# Fitting a helical minibinder to an acyl carrier protein

The site on this Micromonospora acyl carrier protein poses a mixed chemical problem. Exposed leucines and a valine lie along a helix beside acidic side chains and an arginine, with a partly acidic loop nearby. A binder has to cover nonpolar surface while accommodating charges that are costly to take out of water.

Target sequence: MGGTDLRSRIAELVSEATAGEVAAADVLAGGSMVALGVDSLGLLRLVDALELEYGVEVELAGAGRPLDTLDDLVELVSAAGQAATGSGGDGRAVS

Starting minibinder, 86 residues: SLRELRELARLARKLLRFVRRAGREGTGTPALIQKFIGIANGLVRITRRVIRAMKRAGLMSRAAYRAVRRARRYLRRVNRAIRRLQ

Predicted starting complex, target first:
């Protein structure tokens, strides 16, 4: 999966989470999403969208890892996708 | 739309989960608590806006009222859980 395609899609999800008040192009340009005007409700909507689209579990930031930049989001989704490689882990017990 | 009301109820449930986790783990700083309060207030504001739009369009079904009731129940639980963090 190309990093550029993922980056662009997540930027669109950020914009949609703010009902378009923050443009995807501004998100792609980088920097702090809070400085761009993404509030805590926008972040919750974004978390929900990421979980629906990518099947990941994303924690709302505050006590741990910040979700402040687009790069943070890309890393989170990429890492969660790689952590889901245990598709063969449902082995059958014989005894 | 009914889908948006159902998503708002789901968002409220997700917020409750985060508030309860902060309580269990002892991680509810004042800054995080203010974020939770802000999100809850925003969910109320959006829910009211969606309800008004649906009423004007004649679209408030029983399912829509249930989704509103569900969202409100979760938000009341959120407020109670936030109080316990303070």
């Amino acid at each position: 999966m190309g990093g550029t395609d993922l980056r662009s899609r997540i930027a669109e999800l950020v914009s949609e989470a703010t009902a378009g008040e923050v443009a995807a192009a501004d998100v792609l340009a980088g920097g702090s999403m809070v400085a761009l005007g993404v509030d805590s409700l926008g972040l919750l909507r974004l978390v929900d969208a990421l979980e629906l689209e990518y099947g990941v579990e994303v924690e709302l930031a505050g006590a741990g890892r910040p979700l402040d930049t687009l790069d943070d989001l890309v890393e989170l989704v990429s890492a969660a996708g790689q952590a889901a490689t245990g598709s063969g882990g449902d082995g059958r017990a014989v005894s | 739309s009914l889908r948006e009301l159902r998503e708002l109820a789901r968002l409220a449930r997700k917020l409750l989960r985060f508030v309860r986790r902060a309580g269990r783990e002892g991680t509810g700083t004042p800054a995080l608590i203010q974020k939770f309060i802000g999100i809850a207030n925003g969910l109320v504001r959006i829910t009211r806006r969606v309800i008004r739009a649906m009423k004007r369009a004649g679209l408030m079904s029983r399912a829509a009222y249930r989704a509103v009731r569900r969202a409100r129940r979760y938000l009341r639980r959120v407020n109670r859980a936030i109080r316990r963090l303070q």

All structures and changes in binding described here are computed predictions, unconfirmed by measurement.

In the starting model, binder helix 1 sets Arg10, Lys14 and Arg21 against target carboxylates, while Leu11 and Phe18 rest on target Leu44. Binder helix 2 lays Ile39, Leu43 and Ile46 over target Leu41. Each candidate is made from, and compared with, the best design so far, called the parent sequence.

## R21W

The predicted affinity of the R21W variant, set against the parent sequence, comes out even. In helix 1, binder Arg21 forms a salt bridge with target Glu59, whereas tryptophan lies against target Ala61. The nonpolar contact may roughly repay the lost charge pair. The parent sequence is unchanged.

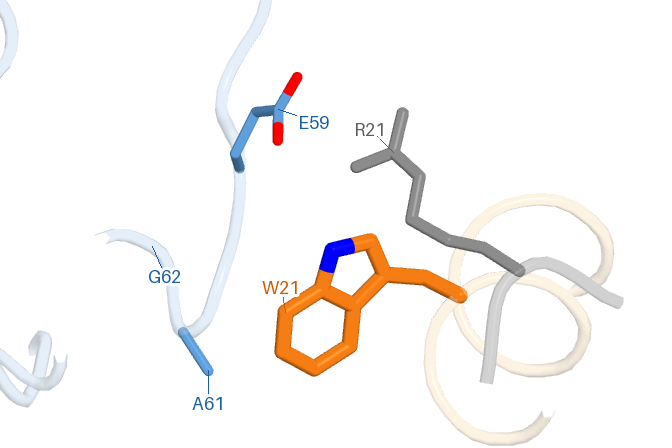
R21W near target Glu59, Ala61 and Gly62, with the old side chain gray, the new one orange and target residues blue. Dashes in these pictures mark polar contacts in a single prediction; only those that persist from model to model count as bonds in the text.

## F18Y/L43I

With F18Y/L43I, the candidate is predicted to bind about as tightly as the parent sequence. Binder Tyr18 keeps the ring's contacts with target Leu44 and Leu60, reaches Val47, Val58 and Glu59, and hydrogen-bonds to the Val58 backbone. Binder Ile43, however, only grazes target Leu41, where leucine sits snugly. A gain and a loss may cancel, and neither mutation is kept.

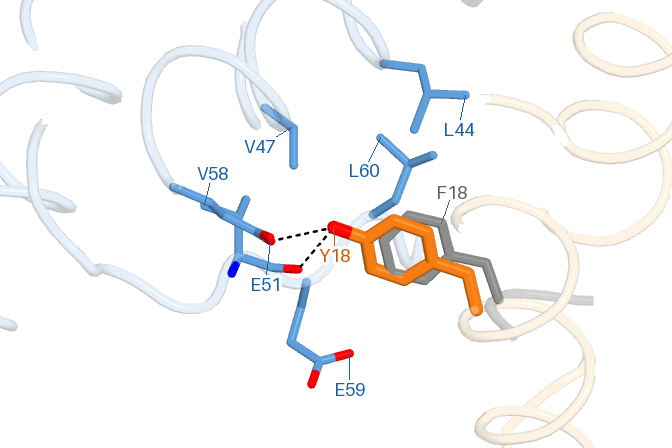
F18Y among target Leu44, Val47, Val58, Glu59 and Leu60.

## R10K/I39F

For R10K/I39F, the computed verdict is an impaired binder. In the parent sequence, Arg10 pairs with target Asp48, and Ile39 covers target Ser40 and Leu41. Lysine has a shorter reach than arginine and phenylalanine is bulkier than isoleucine, but the candidate cannot be placed reliably on the target, so contacts cannot explain the loss.

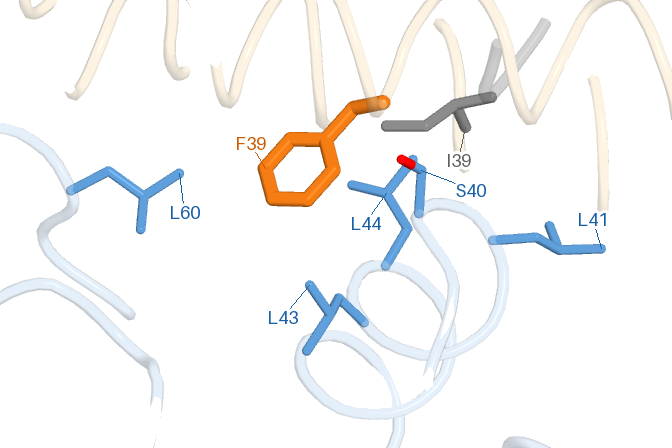
I39F beside target Ser40, Leu41, Leu43 and Leu44.

## L32I

L32I leaves predicted affinity about where it was. Binder Leu32, in helix 2, only brushes target Ala61, and isoleucine makes no lasting contact. Rearranging a side chain so loosely engaged probably puts little at stake. Leucine stays.

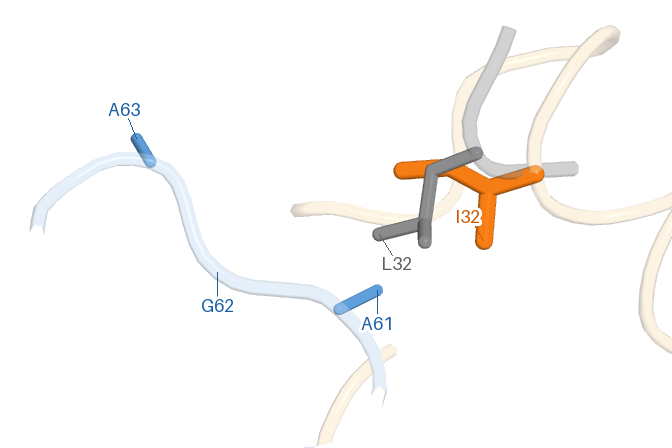
L32I near target Ala61, Gly62 and Ala63.

## G38D/I39M

The modelled affinity of G38D/I39M comes out far ahead of the parent sequence. In helix 2, Met39 keeps contact with target Ser40 and trades target Leu41 for Leu43 and Leu44. Binder Asp38 just reaches Ser40, which glycine does not engage. Binder Phe18 also gains target Val47, and binder Leu43 gains target Leu44.

Unbranched, flexible methionine may settle among the leucines more easily than isoleucine, helping both helices to seat, although the paired mutations cannot be credited separately. This candidate becomes the parent sequence.

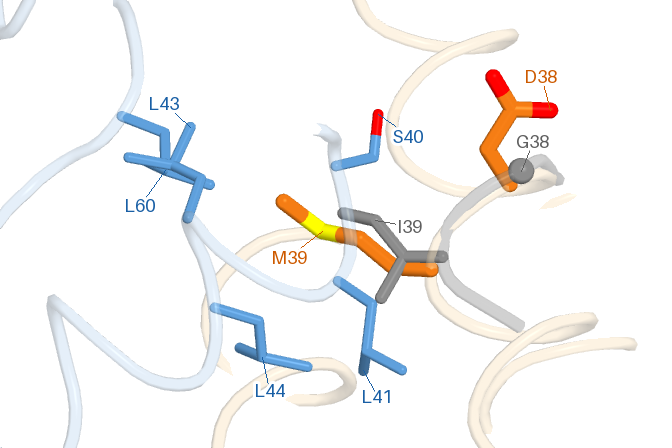
I39M and G38D with target Ser40, Leu41, Leu43 and Leu44.

## R10T/D38T

R10T/D38T is expected to give a far looser binder than the parent sequence. Binder Thr10 scarcely reaches target Asp48, so the arginine's salt bridge disappears, and binder Lys14 no longer lies against target Glu51. Closer contact between binder Thr38 and target Ser40 does not compensate, nor does a new bridge from binder Glu7 to target Arg45. Losing the long cation is a plausible cause.

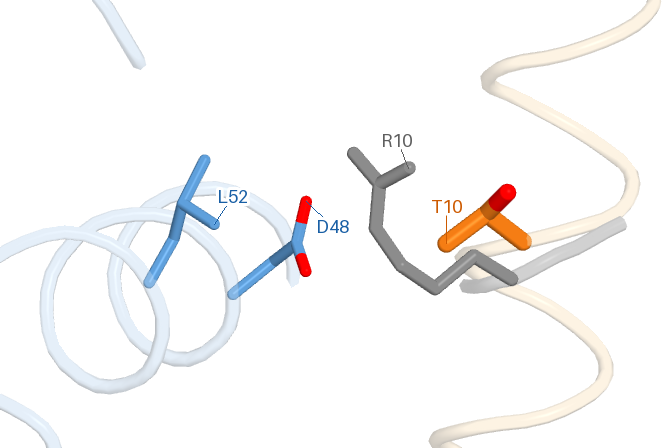
R10T opposite target Asp48 and Leu52.

## L43P

The predicted verdict on L43P is a severely impaired binder. Binder Leu43 normally nestles against target Leu41 and Leu44, and the variant yields no trustworthy bound structure. Proline lacks the amide hydrogen needed for helical hydrogen bonding, so it probably distorts helix 2 as well as removing nonpolar surface.

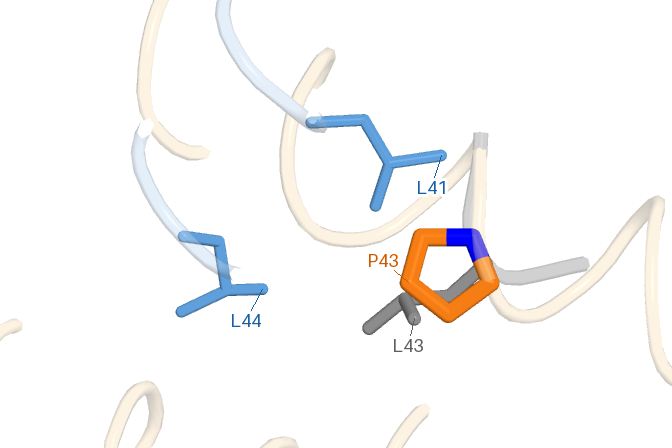
L43P, laid onto the parent sequence's pose, beside target Leu41 and Leu44.

## K35V/L43F

With K35V/L43F, computed affinity is greatly diminished. Binder Val35 gives up lysine's light contact with target Ser40 and Leu43, while binder Phe43 still meets target Leu41 and Leu44. In helix 1, Lys14 loses its packing against target Glu51, and Arg17 its hydrogen bond to the target Val58 backbone. The larger ring may shift the whole binder, though valine could share the blame.

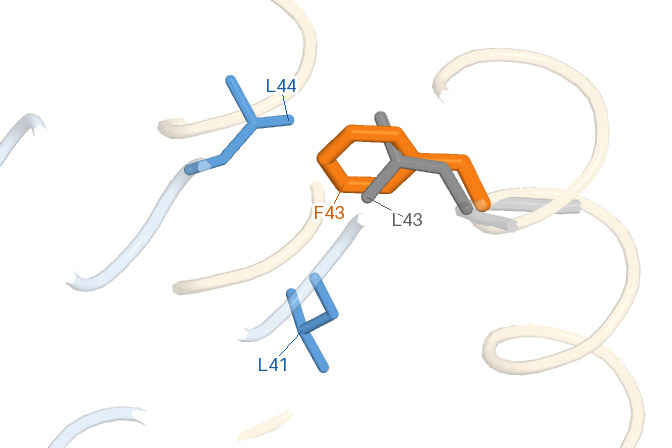
L43F at target Leu41 and Leu44, with the old binder laid onto the new pose.

## R10L/K14I

In predicted affinity, R10L/K14I falls far behind the parent sequence. Binder Arg10 and Lys14 both pair with target Asp48, and Lys14 also pairs with Glu51. Of their replacements, Leu10 finds no stable partner, and Ile14 rests on target Leu44 and Asp48. Hydrocarbon can cover a carboxylate but cannot offset its charge, which likely makes this a poor exchange.

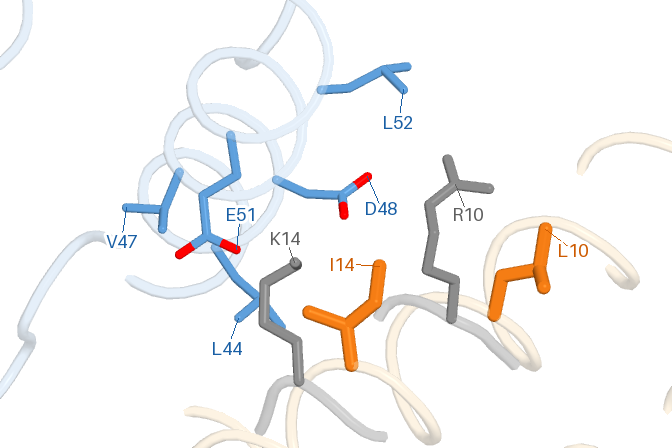
K14I and R10L facing target Leu44, Asp48 and Glu51.

## F18Y/D38G

The F18Y/D38G candidate is modelled as a looser binder than the parent sequence. Binder Tyr18 hydrogen-bonds to target Glu51 and the Val58 backbone but leaves Leu44, and binder Arg17 loses its own bond to that backbone. Binder position 38 stays marginal to target Ser40. The hydroxyl may merely displace existing interactions, but tyrosine was tolerated alongside L43I, so its effect is uncertain.

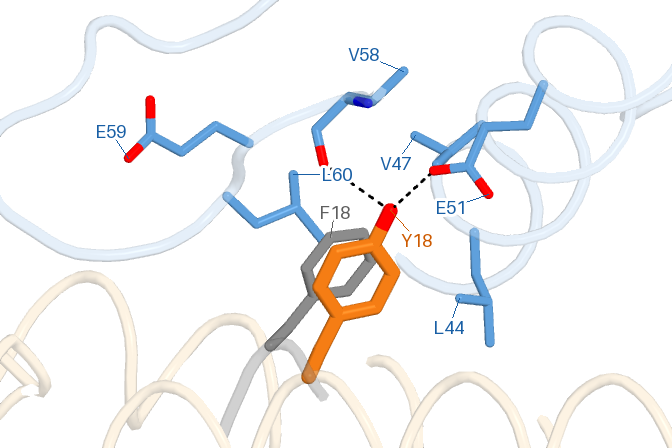
F18Y with target Leu44, Val47, Glu51, Val58 and Leu60.

## R10Q/F18W

For R10Q/F18W, the prediction is a greatly impaired binder. Binder Trp18 preserves contact with target Leu44, Val47 and Leu60 and takes over the Val58 backbone bond from binder Arg17. Neutral Gln10 on the binder lets go of target Asp48. Every candidate that replaces Arg10 has fared worse, which implicates its salt bridge, although each carries another mutation.

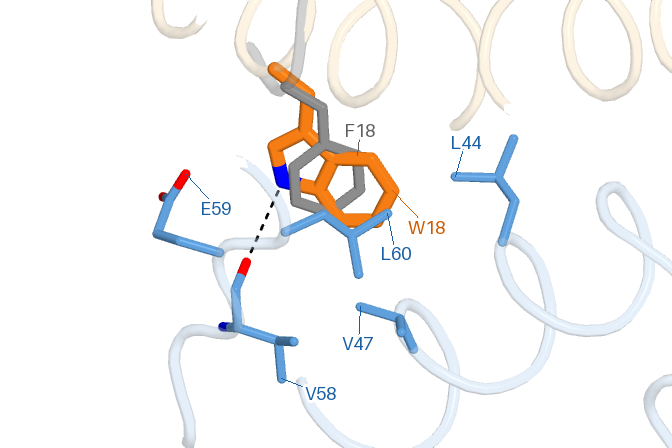
F18W against target Leu44, Val47, Val58 and Leu60.

## L8Q/K14N/F18W

L8Q/K14N/F18W sharply diminishes predicted affinity. Binder Gln8, like leucine, only skims target Arg45, and binder Trp18 covers the same residues as phenylalanine. The clearest difference is at binder position 14, where short, neutral asparagine offers a hydrogen bond to target Asp48 in place of salt bridges to Asp48 and Glu51. The lost charge probably matters, though a cost from tryptophan cannot be excluded.

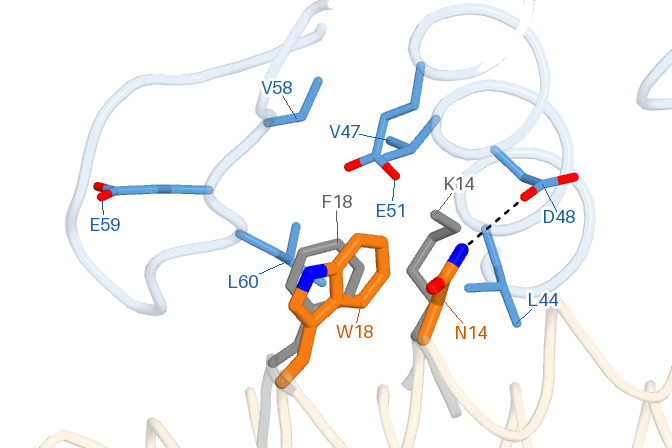
F18W and K14N near target Leu44, Asp48, Glu51 and Leu60.

## I46E

Set against the parent sequence, I46E comes out ahead in computed affinity. In helix 2, Glu46 maintains isoleucine's contact with target Leu41 and adds a salt bridge to target Arg45. Binder Glu7 also pairs with Arg45, and binder Leu32 meets target Leu60. Glutamate seems suited to this boundary, with methylene groups for the leucine and a charged tip for the arginine. I46E is carried forward.

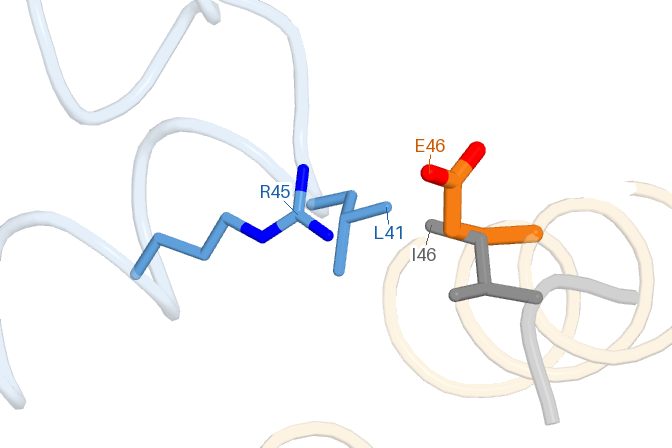
I46E beside target Leu41 and Arg45.

## L11E

L11E is predicted to make a far looser binder than the parent sequence. In helix 1, Leu11 spans target Leu44, Arg45 and Asp48. Glutamate retains only Arg45, forming a salt bridge as binder Glu7 and Glu46 lose theirs. The candidate apparently sacrifices central nonpolar packing to reach a charge that already has partners.

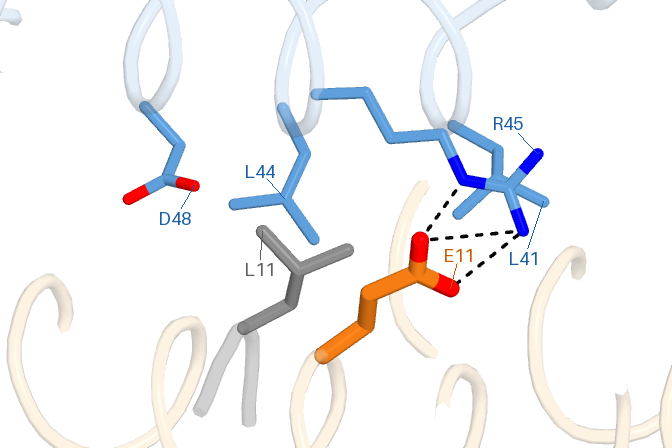
L11E among target Leu41, Leu44, Arg45 and Asp48.

## K35S/G42L

The modelled verdict on K35S/G42L is an impaired binder. In helix 2, Ser35 stays faintly in touch with target Ser40 but loses target Leu43. Binder Leu42 presses on target Ser40 and Leu41, whereas glycine hardly meets Leu41. The contacts do not readily explain the decline; perhaps the added bulk hinders close approach of the helix.

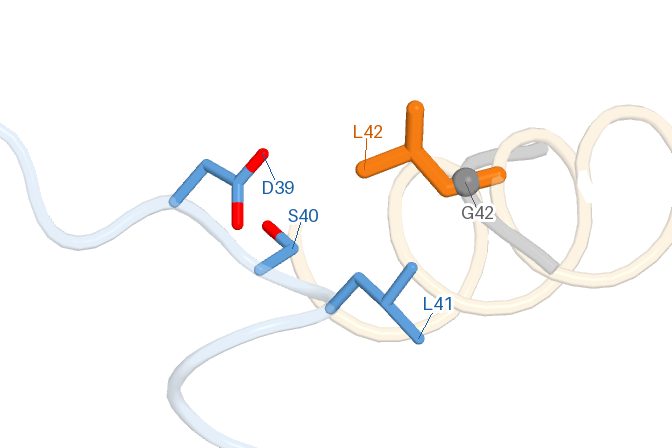
G42L opposite target Asp39, Ser40 and Leu41.

## E7V/K35L/D38G

With E7V/K35L/D38G, predicted affinity improves over the parent sequence. Binder Leu35 settles onto target Ser40 and Leu43, which lysine only brushes. Binder Val7 forfeits a salt bridge to target Arg45, binder Gly38 remains peripheral, and binder Phe18 slips off target Leu44. Better nonpolar coverage at position 35 may outweigh these losses, especially as binder Glu46 still pairs with Arg45. All three mutations enter the parent sequence.

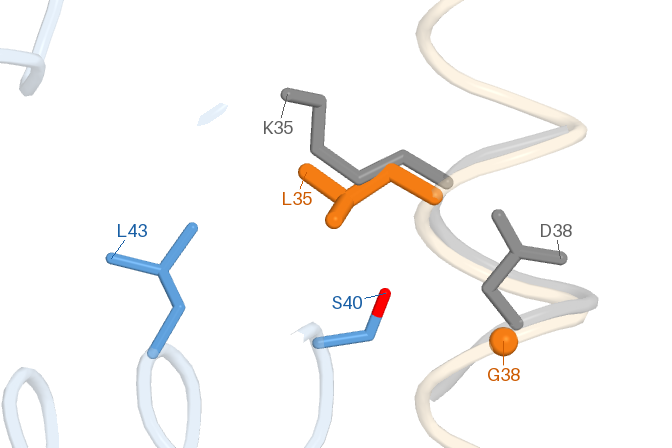
K35L and D38G beside target Ser40 and Leu43.

## L43F/E46D

The expected affinity of L43F/E46D comes out behind the parent sequence. Binder Phe43 still contacts target Leu41 and Leu44, and binder Asp46 keeps both Leu41 and the bridge to target Arg45. Binder Lys14 and Phe18 even gain contact with Leu44, so the contacts leave the result unexplained. Both candidates bearing Phe43 lose ground, suggesting that leucine's shape fits better.

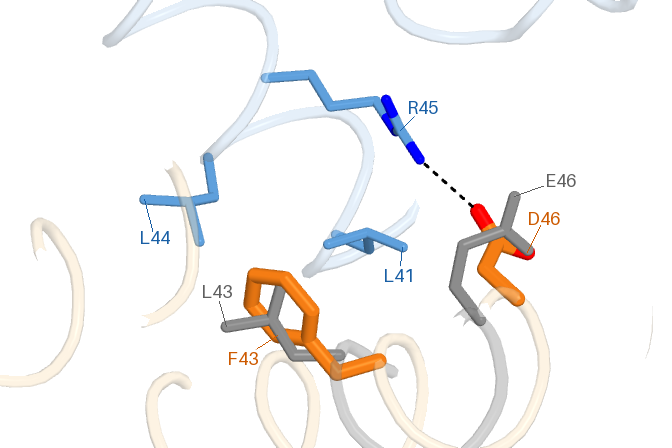
L43F and E46D with target Leu41, Leu44 and Arg45.

## G38D/Y65R/R70I

G38D/Y65R/R70I gives a binder computed to be about as tight as the parent sequence. Positions 65 and 70, in helix 3, have no persistent target contact before or after. Binder Asp38 only grazes target Ser40, which binder Leu35 ceases to cover. This hints that methionine contributed more than aspartate in G38D/I39M. None of these mutations is adopted.

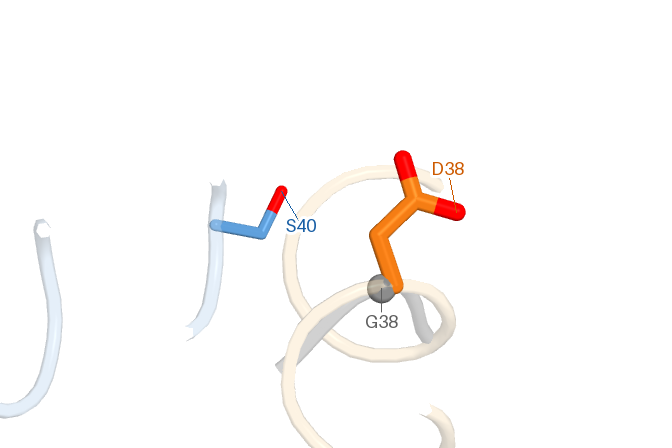
G38D next to target Ser40.

## L11A

For L11A, the predicted verdict is a severely impaired binder. Binder Ala11 still meets target Leu44 but falls short of Arg45 and Asp48. New contacts from binder Leu15 and Phe18 to Leu44 do not rescue it. Since both alanine and glutamate are costly as single mutations, this position appears to need size and nonpolar character together.

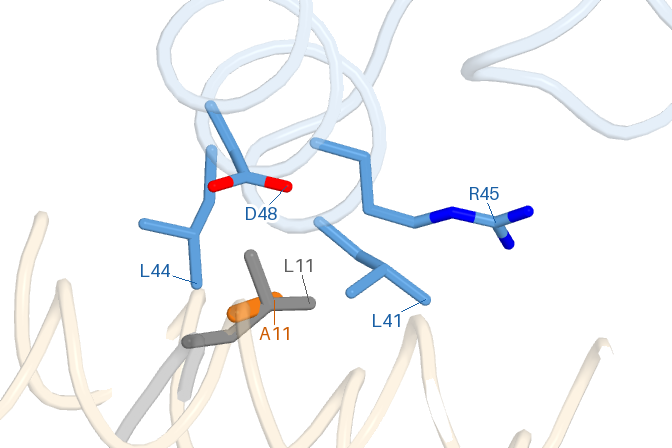
L11A facing target Leu41, Leu44, Arg45 and Asp48.

## The resulting design: E7V/K35L/I39M/I46E

The best design overall is the E7V/K35L/D38G candidate, which inherits Met39 and Glu46 and returns position 38 to glycine. It is predicted to bind far better than the starting design, and its interface is modelled with confidence.

Final sequence: SLRELRVLARLARKLLRFVRRAGREGTGTPALIQLFIGMANGLVRETRRVIRAMKRAGLMSRAAYRAVRRARRYLRRVNRAIRRLQ

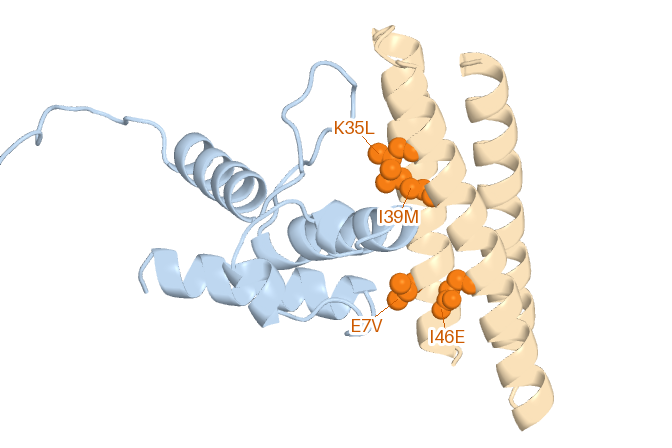
The final complex, with the target pale blue, the binder pale orange and side chains that differ from the start as orange spheres.

## What this target wants from a binder

The predictions favor an aliphatic center over the target's leucines. Binder Leu11 spans target Leu44, Arg45 and Asp48, and binder Leu43 covers target Leu41 and Leu44. Binder Leu35 and flexible Met39 lie over target Ser40 and Leu43, with Met39 also reaching Leu44, although neither was introduced alone. Binder Phe18 extends this surface to target Val47 and Leu60.

Around that center, they favor long side chains of complementary charge: binder Arg10 and Lys14 for target Asp48, Lys14 also for Glu51, and binder Glu46 for target Arg45. Binder positions 21, 32 and 38 appear more tolerant.

They disfavor shrinking or charging binder Leu11, replacing the cations at 10 and 14, and putting proline at 43. Less certainly, they disfavor extra bulk at binder positions 42 and 43, and larger aromatics at 18 show no advantage. Added contact seems to help most when it preserves the central packing and leaves the neighboring target charges paired.